Biochemist: What stands out at this site on Umboniibacter thioredoxin?

Structural biologist: A leucine on one of the target's helices, lying against both of the binder's first two helices. Bear in mind that these structures and binding effects are computed, and none has been measured.

Biochemist: Here is the target: MTKFPYLIEADAVQDLLANNGTAVINLVAAWCPDCYEAQAANIDALRSPLVEDGVLFANLLVQEHKHEYLSPLHQALTLGFGGHGFPRTVLILNGEPVSSDNVEITDETALNQLASSFLQLIK

And the starting binder, our first baseline: NEMEEIFEVFMELLEDKKNNKELMSLLLRRLRKYARKNEELTELVLKMKAALRKGDEDSEEELRRLFKEFMRLFEEVRERRRRRNR

Structure prediction before any mutation:
């Protein structure tokens, strides 16, 4: 029923960009097993260190079906953060996606290392 | 193709009254990758970034023209490259 916890609306991500916000946004697709199965099983390795340091983590669902986006805004955000390829894990720092080429990172150790990398960029 | 996707969503955002400058800038950054080493295509992207920063109603028409010019020149560059590679 709820494939992805910690959901954020696309309008809120747009607002993060416009208001110089900082967050980790994980772009996911409902048709993608790497998203709802492989990464989801290990997502707390990424999320828990972030939340402990006060950094927002959220999932942005962009596609329900493989060949279409939920809206033009979901498509624009996907393209703006680096294009097709899910899950895509993005650090937005003060409105800038400073780390966005993190695609198909699903392994627990790799997710934990990604969290450490993001926290270092935040400083 | 991705460049046409970028054009379509860029035009949708341009017509929207919400503040989309940051997202539109990200889309132009992605478009810049298609310019690669071509100086004319790069110049068009730089002009689009400047028009986006200015942000008035004249800039909207300028952005539309520049993006269409980018698309046409990109296809011309691709066509010339294909002919040379024979």
């Amino acid at each position: 029923m709820t494939k992805f916890p910690y959901l954020i609306e696309a309008d809120a991500v747009q607002d993060l960009l416009a208001n110089n916000g900082t967050a980790v946004i994980n772009l996911v697709a409902a048709w993608c097993p790497d998203c709802y199965e492989a990464q989801a099983a290990n997502i707390d390795a990424l999320r828990s260190p972030l939340v402990e340091d006060g950094v927002l983590f959220a999932n942005l669902l962009v596609q329900e079906h493989k060949h279409e986006y939920l809206s033009p805004l979901h498509q624009a955000l996907t393209l703006g953060f680096g294009g097709h390829g899910f899950p895509r894990t993005v650090l937005i720092l003060n409105g800038e996606p400073v780390s966005s080429d993190n695609v198909e990172i699903t392994d627990e150790t790799a997710l934990n290392q990604l969290a450490s990398s993001f926290l270092q960029l935040i400083k | 193709n991705e460049m046409e996707e970028i054009f379509e969503v860029f035009m949708e955002l341009l017509e929207d009254k919400k503040n989309n400058k940051e997202l539109m800038s990200l889309l132009l950054r992605r478009l810049r990758k298609y310019a690669r080493k071509n100086e004319e295509l790069t110049e068009l992207v730089l002009k689009m970034k400047a028009a986006l920063r200015k942000g008035d109603e004249d800039s909207e028409e300028e952005l539309r023209r520049l993006f269409k010019e980018f698309m046409r020149l990109f296809e011309e560059v691709r066509e010339r490259r294909r002919r040379r590679n024979r």

Suppose the binder takes E to Q at position 5, E to W at 12 and R to Q at 30. Would that variant beat the baseline?

Structural biologist: Most likely, yes, so all three carry forward. In helix 1, Q5 keeps the hydrogen bond to target Q75, while W12 extends from target P72 to L73, plausibly burying more nonpolar surface. In helix 2, Q30 bonds to the target backbone at G80 instead of G82. No single mutation can take the credit.

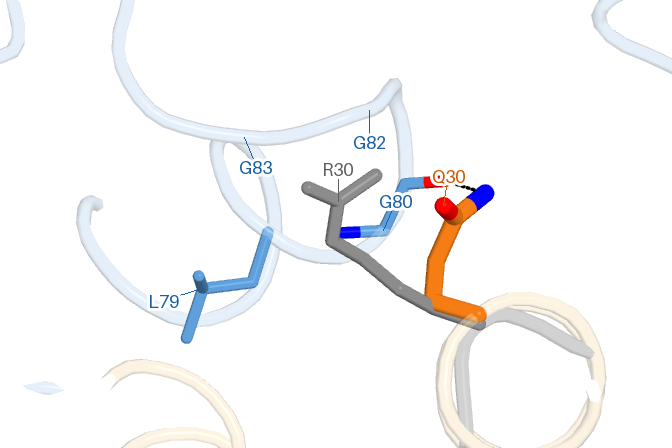
R to Q at position 30 near target L79, G80 and G82, with the old side chain gray, the new orange and the target blue. These views use one predicted model apiece and draw its polar contacts as dashes; some don't hold up in repeat predictions, and the text doesn't count them.

Biochemist: Would W to Y at position 12, N to Q at 20 and L to M at 27 hurt its grip?

Structural biologist: Yes, predicted binding weakens sharply. The old residues touch target P72, L73, Q14 and L79, but the variant has no reliable docked position, so its contacts can't explain the loss.

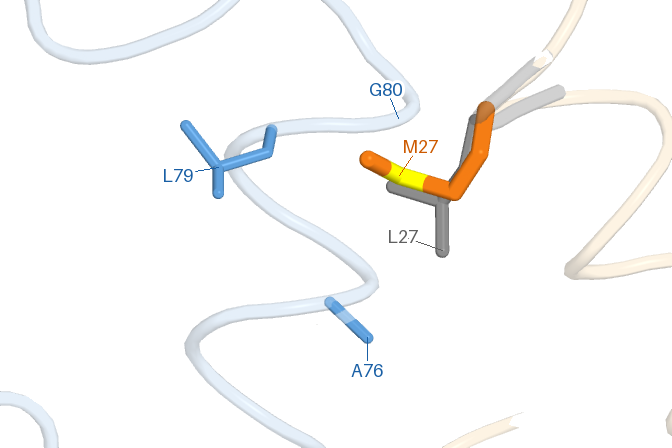
L to M at position 27, with target A76, L79 and G80.

Biochemist: What's the likely effect of M to V at position 3 and N to T at 20?

Structural biologist: A predicted gain, making this the baseline. Position 3 has no lasting contact either way. T20 only grazes target Q14, but binder N19 now forms a backbone hydrogen bond with Q14 and rests on target A18. Perhaps that loop settles better.

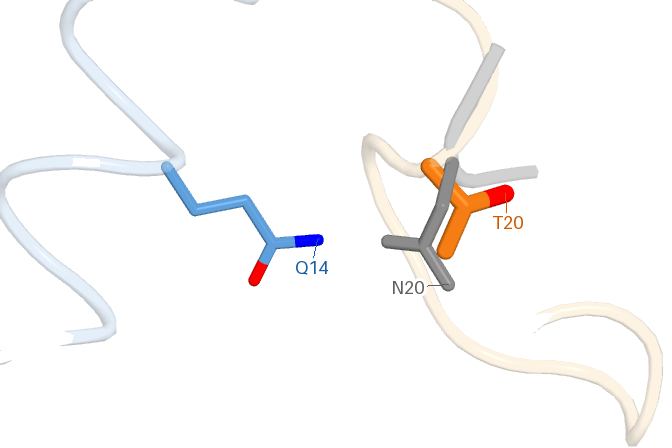
N to T at position 20, beside target Q14.

Biochemist: Would I to M at position 6 with V to L at 9 outdo the baseline?

Structural biologist: Probably not; it's predicted to fall far short. Both original helix 1 residues lie against target L79. M6 hardly reaches it, and L9 trades it for target P72, apparently leaving that leucine poorly covered.

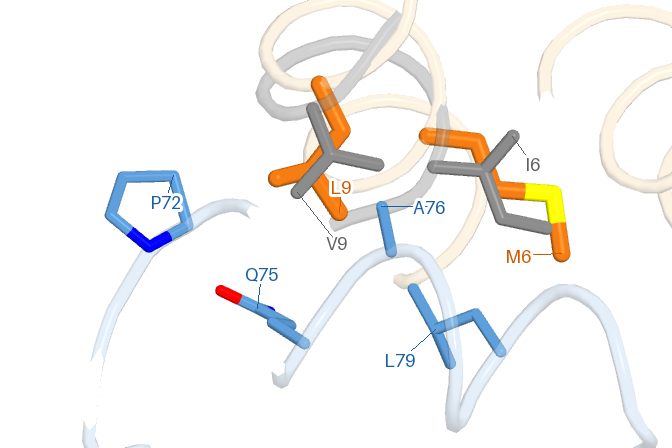
V to L at position 9 and I to M at 6, with target P72, Q75, A76 and L79.

Biochemist: Would those two mutations plus R to E at position 81 weaken its hold?

Structural biologist: Yes, greatly, in the prediction. Binder position 81, in helix 4, has no stable target contact with either charge. Target L79 is again uncovered, and binder Q5 loses its bond to target Q75.

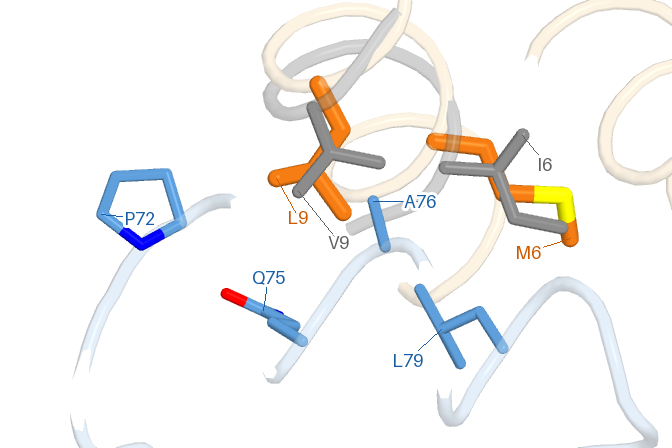
V to L at position 9 and I to M at 6, near target Q75 and L79.

Biochemist: What should we expect from L to Y at position 23 and R to Y at 29?

Structural biologist: A large predicted loss. In helix 2, Y23 keeps the leucine's contacts with target A76 and L77 and adds hydrogen bonds to target Q14 and the A10 backbone. But Y29 gives up the salt bridge to target E96, and binder L26 leaves target L17. The new bonds may not repay that.

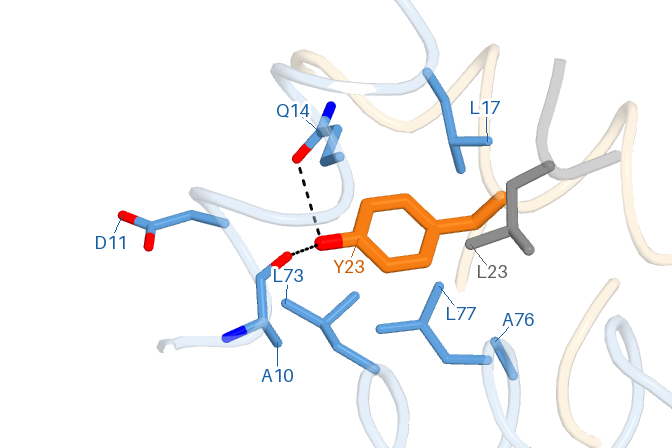
L to Y at position 23, among target A10, Q14, L73, A76 and L77.

Biochemist: Would a variant with Q to H at position 5, W to L at 12 and L to Y at 23 come out ahead?

Structural biologist: Probably not; modelled binding is far weaker. H5 swaps the bond to target Q75 for contact with L79, and L12 lets go of target P72 and L73. Y23 makes its extra bonds, but the binder shifts, possibly to accommodate the ring.

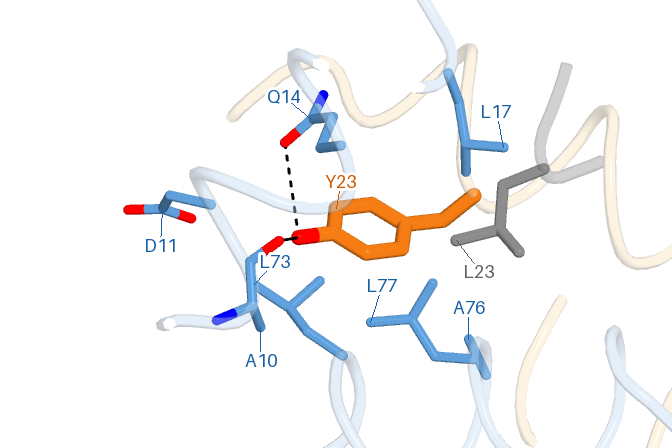
L to Y at position 23, with target A10, Q14, A76 and L77.

Biochemist: Would Q to R at position 5 with V to L at 9 cost any binding?

Structural biologist: Yes, a loss is predicted. R5 still bonds to target Q75, and L9 adds target P72 to the valine's contacts. Yet binder I6 comes off target L79, perhaps displaced by the longer leucine.

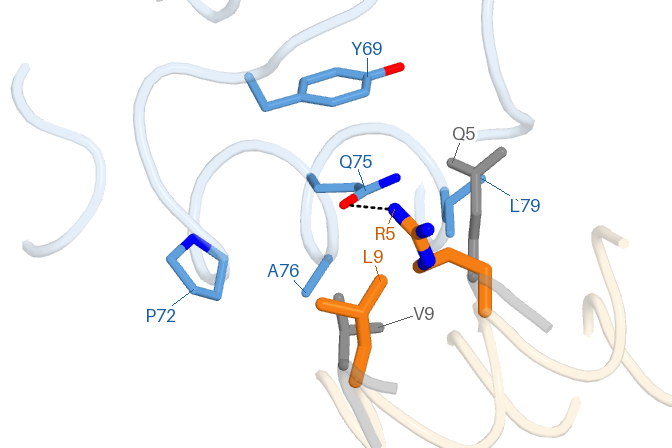
V to L at position 9 and Q to R at 5, near target P72, Q75 and L79.

Biochemist: What comes of K to G at position 18, E to F at 22 and R to N at 29?

Structural biologist: Likely a loss in binding. F22 touches target L17 and A18 just as glutamate does. G18 drops the loop's backbone bond from that position to target Q14, and neutral N29 can't form the salt bridge to target E96.

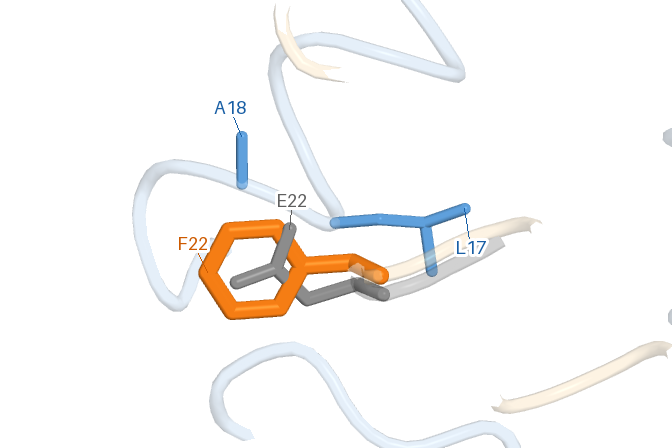
E to F at position 22, beside target L17 and A18.

Biochemist: Take L to Y at position 13, L to I at 26 and R to V at 29. Would that beat the baseline?

Structural biologist: Probably not; it's expected to trail badly. L13 only brushes the target, and Y13 finds no lasting partner. I26 loses target F81, V29 loses target E96, and binder W12 and N19 also shed contacts, so the damage looks widespread.

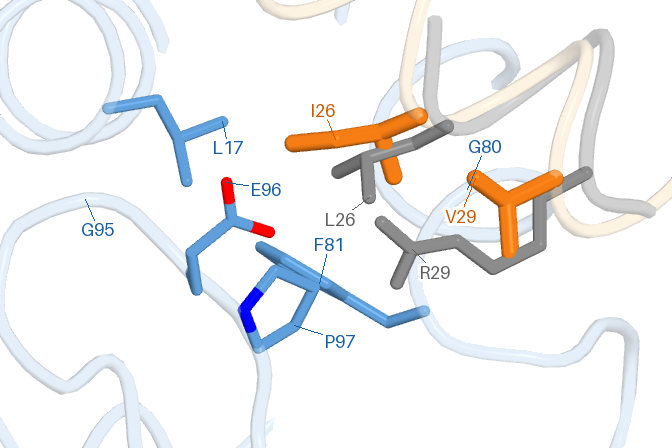
L to I at position 26 and R to V at 29, with target L17, F81, E96 and P97.

Biochemist: Would Q to E at position 5, V to L at 9 and Q to N at 30 loosen its grip?

Structural biologist: Yes, predicted binding weakens. E5 adds a bond to target H84, and N30 trades contact with target G80 for a bond to the L79 backbone. With L9 present, though, binder I6 again leaves target L79.

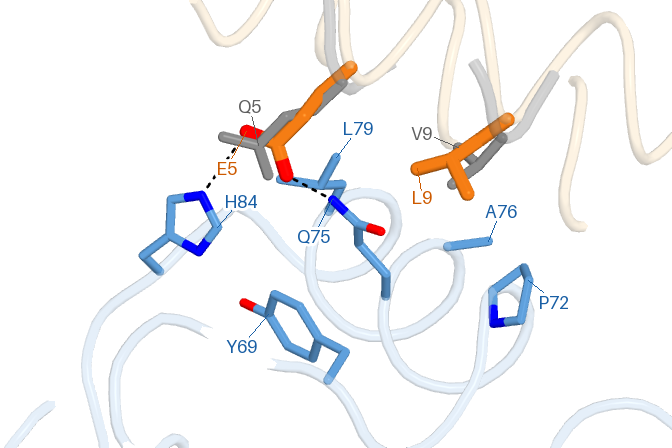
V to L at position 9 and Q to E at 5, near target Q75, L79 and H84.

Biochemist: What's the likely effect of E to K at position 22, L to K at 26 and Q to E at 30?

Structural biologist: A steep drop in predicted binding. K22 replaces packing against target L17 and A18 with hydrogen bonds, while E30 stays on target G80. K26 loses target L17 and F81; a charge probably suits that greasy patch poorly.

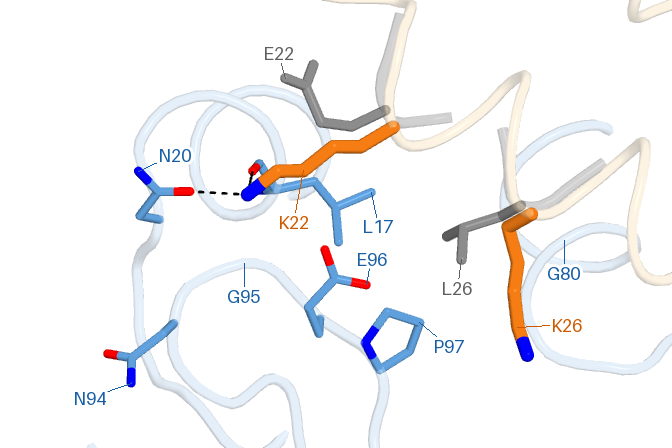
L to K at position 26 and E to K at 22, near target L17, G80 and P97.

Biochemist: With Q to W at position 5, L to I at 26 and R to P at 29, would the variant bind better?

Structural biologist: Probably not; it's predicted to fall short. W5 lies on target L79 and H84, while binder I6 loses L79. Here I26 keeps all the leucine's partners, including target F81. P29 forfeits the salt bridge and may distort helix 2.

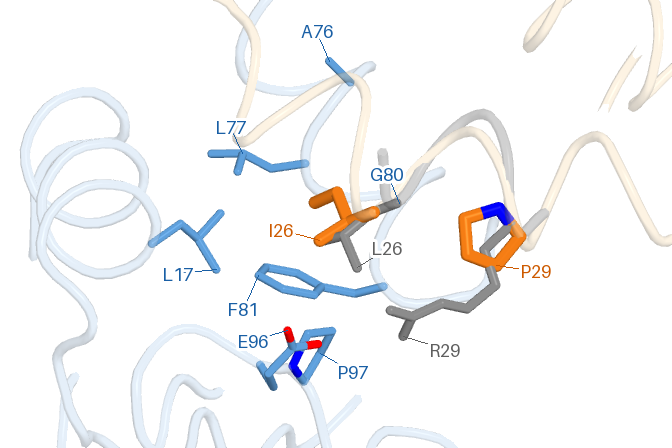
L to I at position 26 and R to P at 29, with target L17, F81, E96 and P97.

Biochemist: Would V to L at position 9 and L to A at 13 hurt?

Structural biologist: Yes, modelled binding declines. A13 loses a faint contact, and binder T20 takes over from N19 at target Q14. L9 reaches target P72, and binder I6 once more loses target L79. That pattern implicates L9, though it never appears alone.

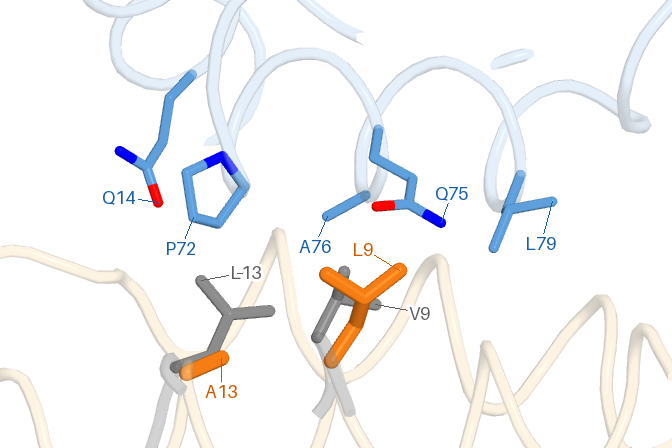
V to L at position 9 and L to A at 13, with target Q14, P72, A76 and L79.

Biochemist: And the effect of V to A at position 9 with L to Q at 27?

Structural biologist: Likely a major loss in binding. A9 keeps only target A76, and polar Q27 bonds to that residue's backbone instead of covering target L79. Binder I6 also withdraws from L79, and Q5 from target Q75. Alanine seems too small here.

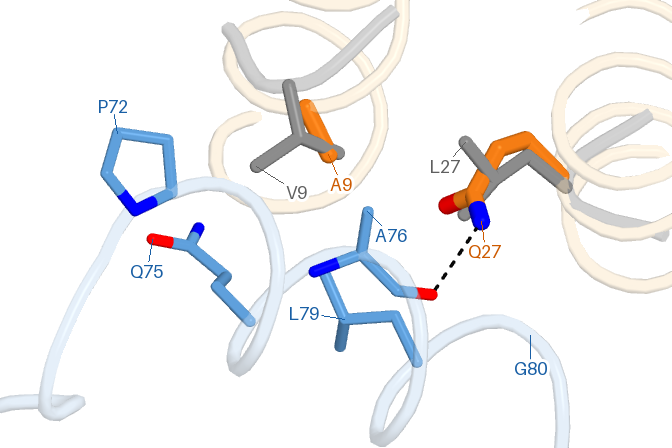
V to A at position 9 and L to Q at 27, near target Q75, A76 and L79.

Biochemist: Would K to R at position 18 with L to I at 27 surpass the baseline?

Structural biologist: Probably not; predicted binding is weaker. R18 loses the backbone bond to target Q14 and just skims target D11. I27 moves from target L79 to A76, suggesting that shape matters as well as greasiness.

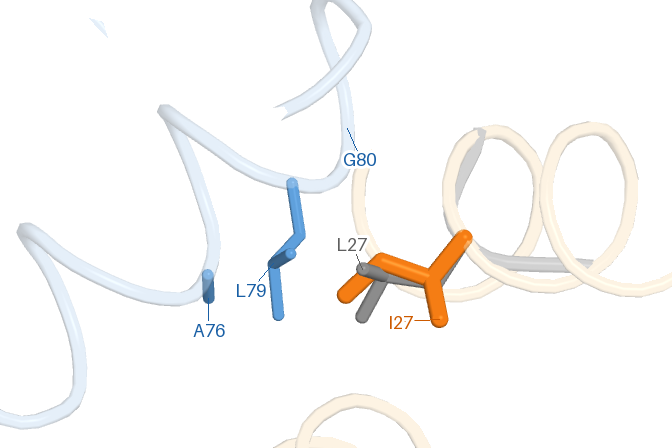
L to I at position 27, with target A76, L79 and G80.

Biochemist: Which design is best overall?

Structural biologist: The one combining Q5, W12 and Q30 with V3 and T20. It has a confidently modelled interface and is predicted to bind better than the start: NEVEQIFEVFMWLLEDKKNTKELMSLLLRQLRKYARKNEELTELVLKMKAALRKGDEDSEEELRRLFKEFMRLFEEVRERRRRRNR

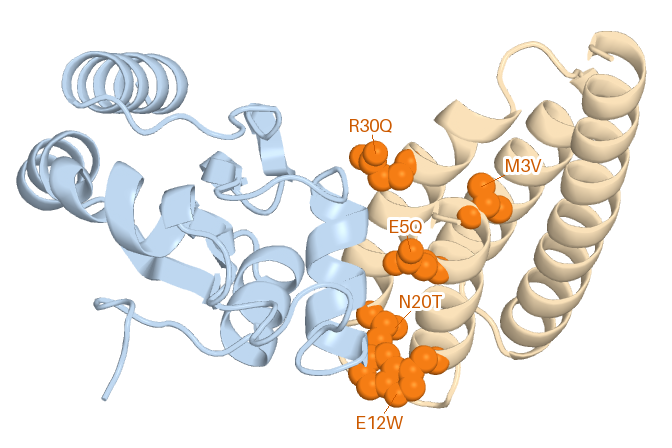
The final complex, target pale blue and binder pale orange, with side chains changed from the start as orange spheres.

Biochemist: So what does this target want from a binder?

Structural biologist: The predictions favor surrounding target L79 with the binder's nonpolar I6, V9 and L27. They favor a large aromatic, W12, over target P72 and L73, and leucines at binder positions 23 and 26 against target A76, L77, L17 and F81. Around these, binder Q5 bonds to target Q75, the loop at K18 and N19 holds target Q14, and positively charged R29 pairs with target E96.

Since the mutations come in groups, the warnings are inferences: avoid resizing position 9, putting tyrosine at 23, placing charged or polar residues at 26 or 27, or removing R29. Extra hydrogen bonds don't appear to make up for lost nonpolar packing.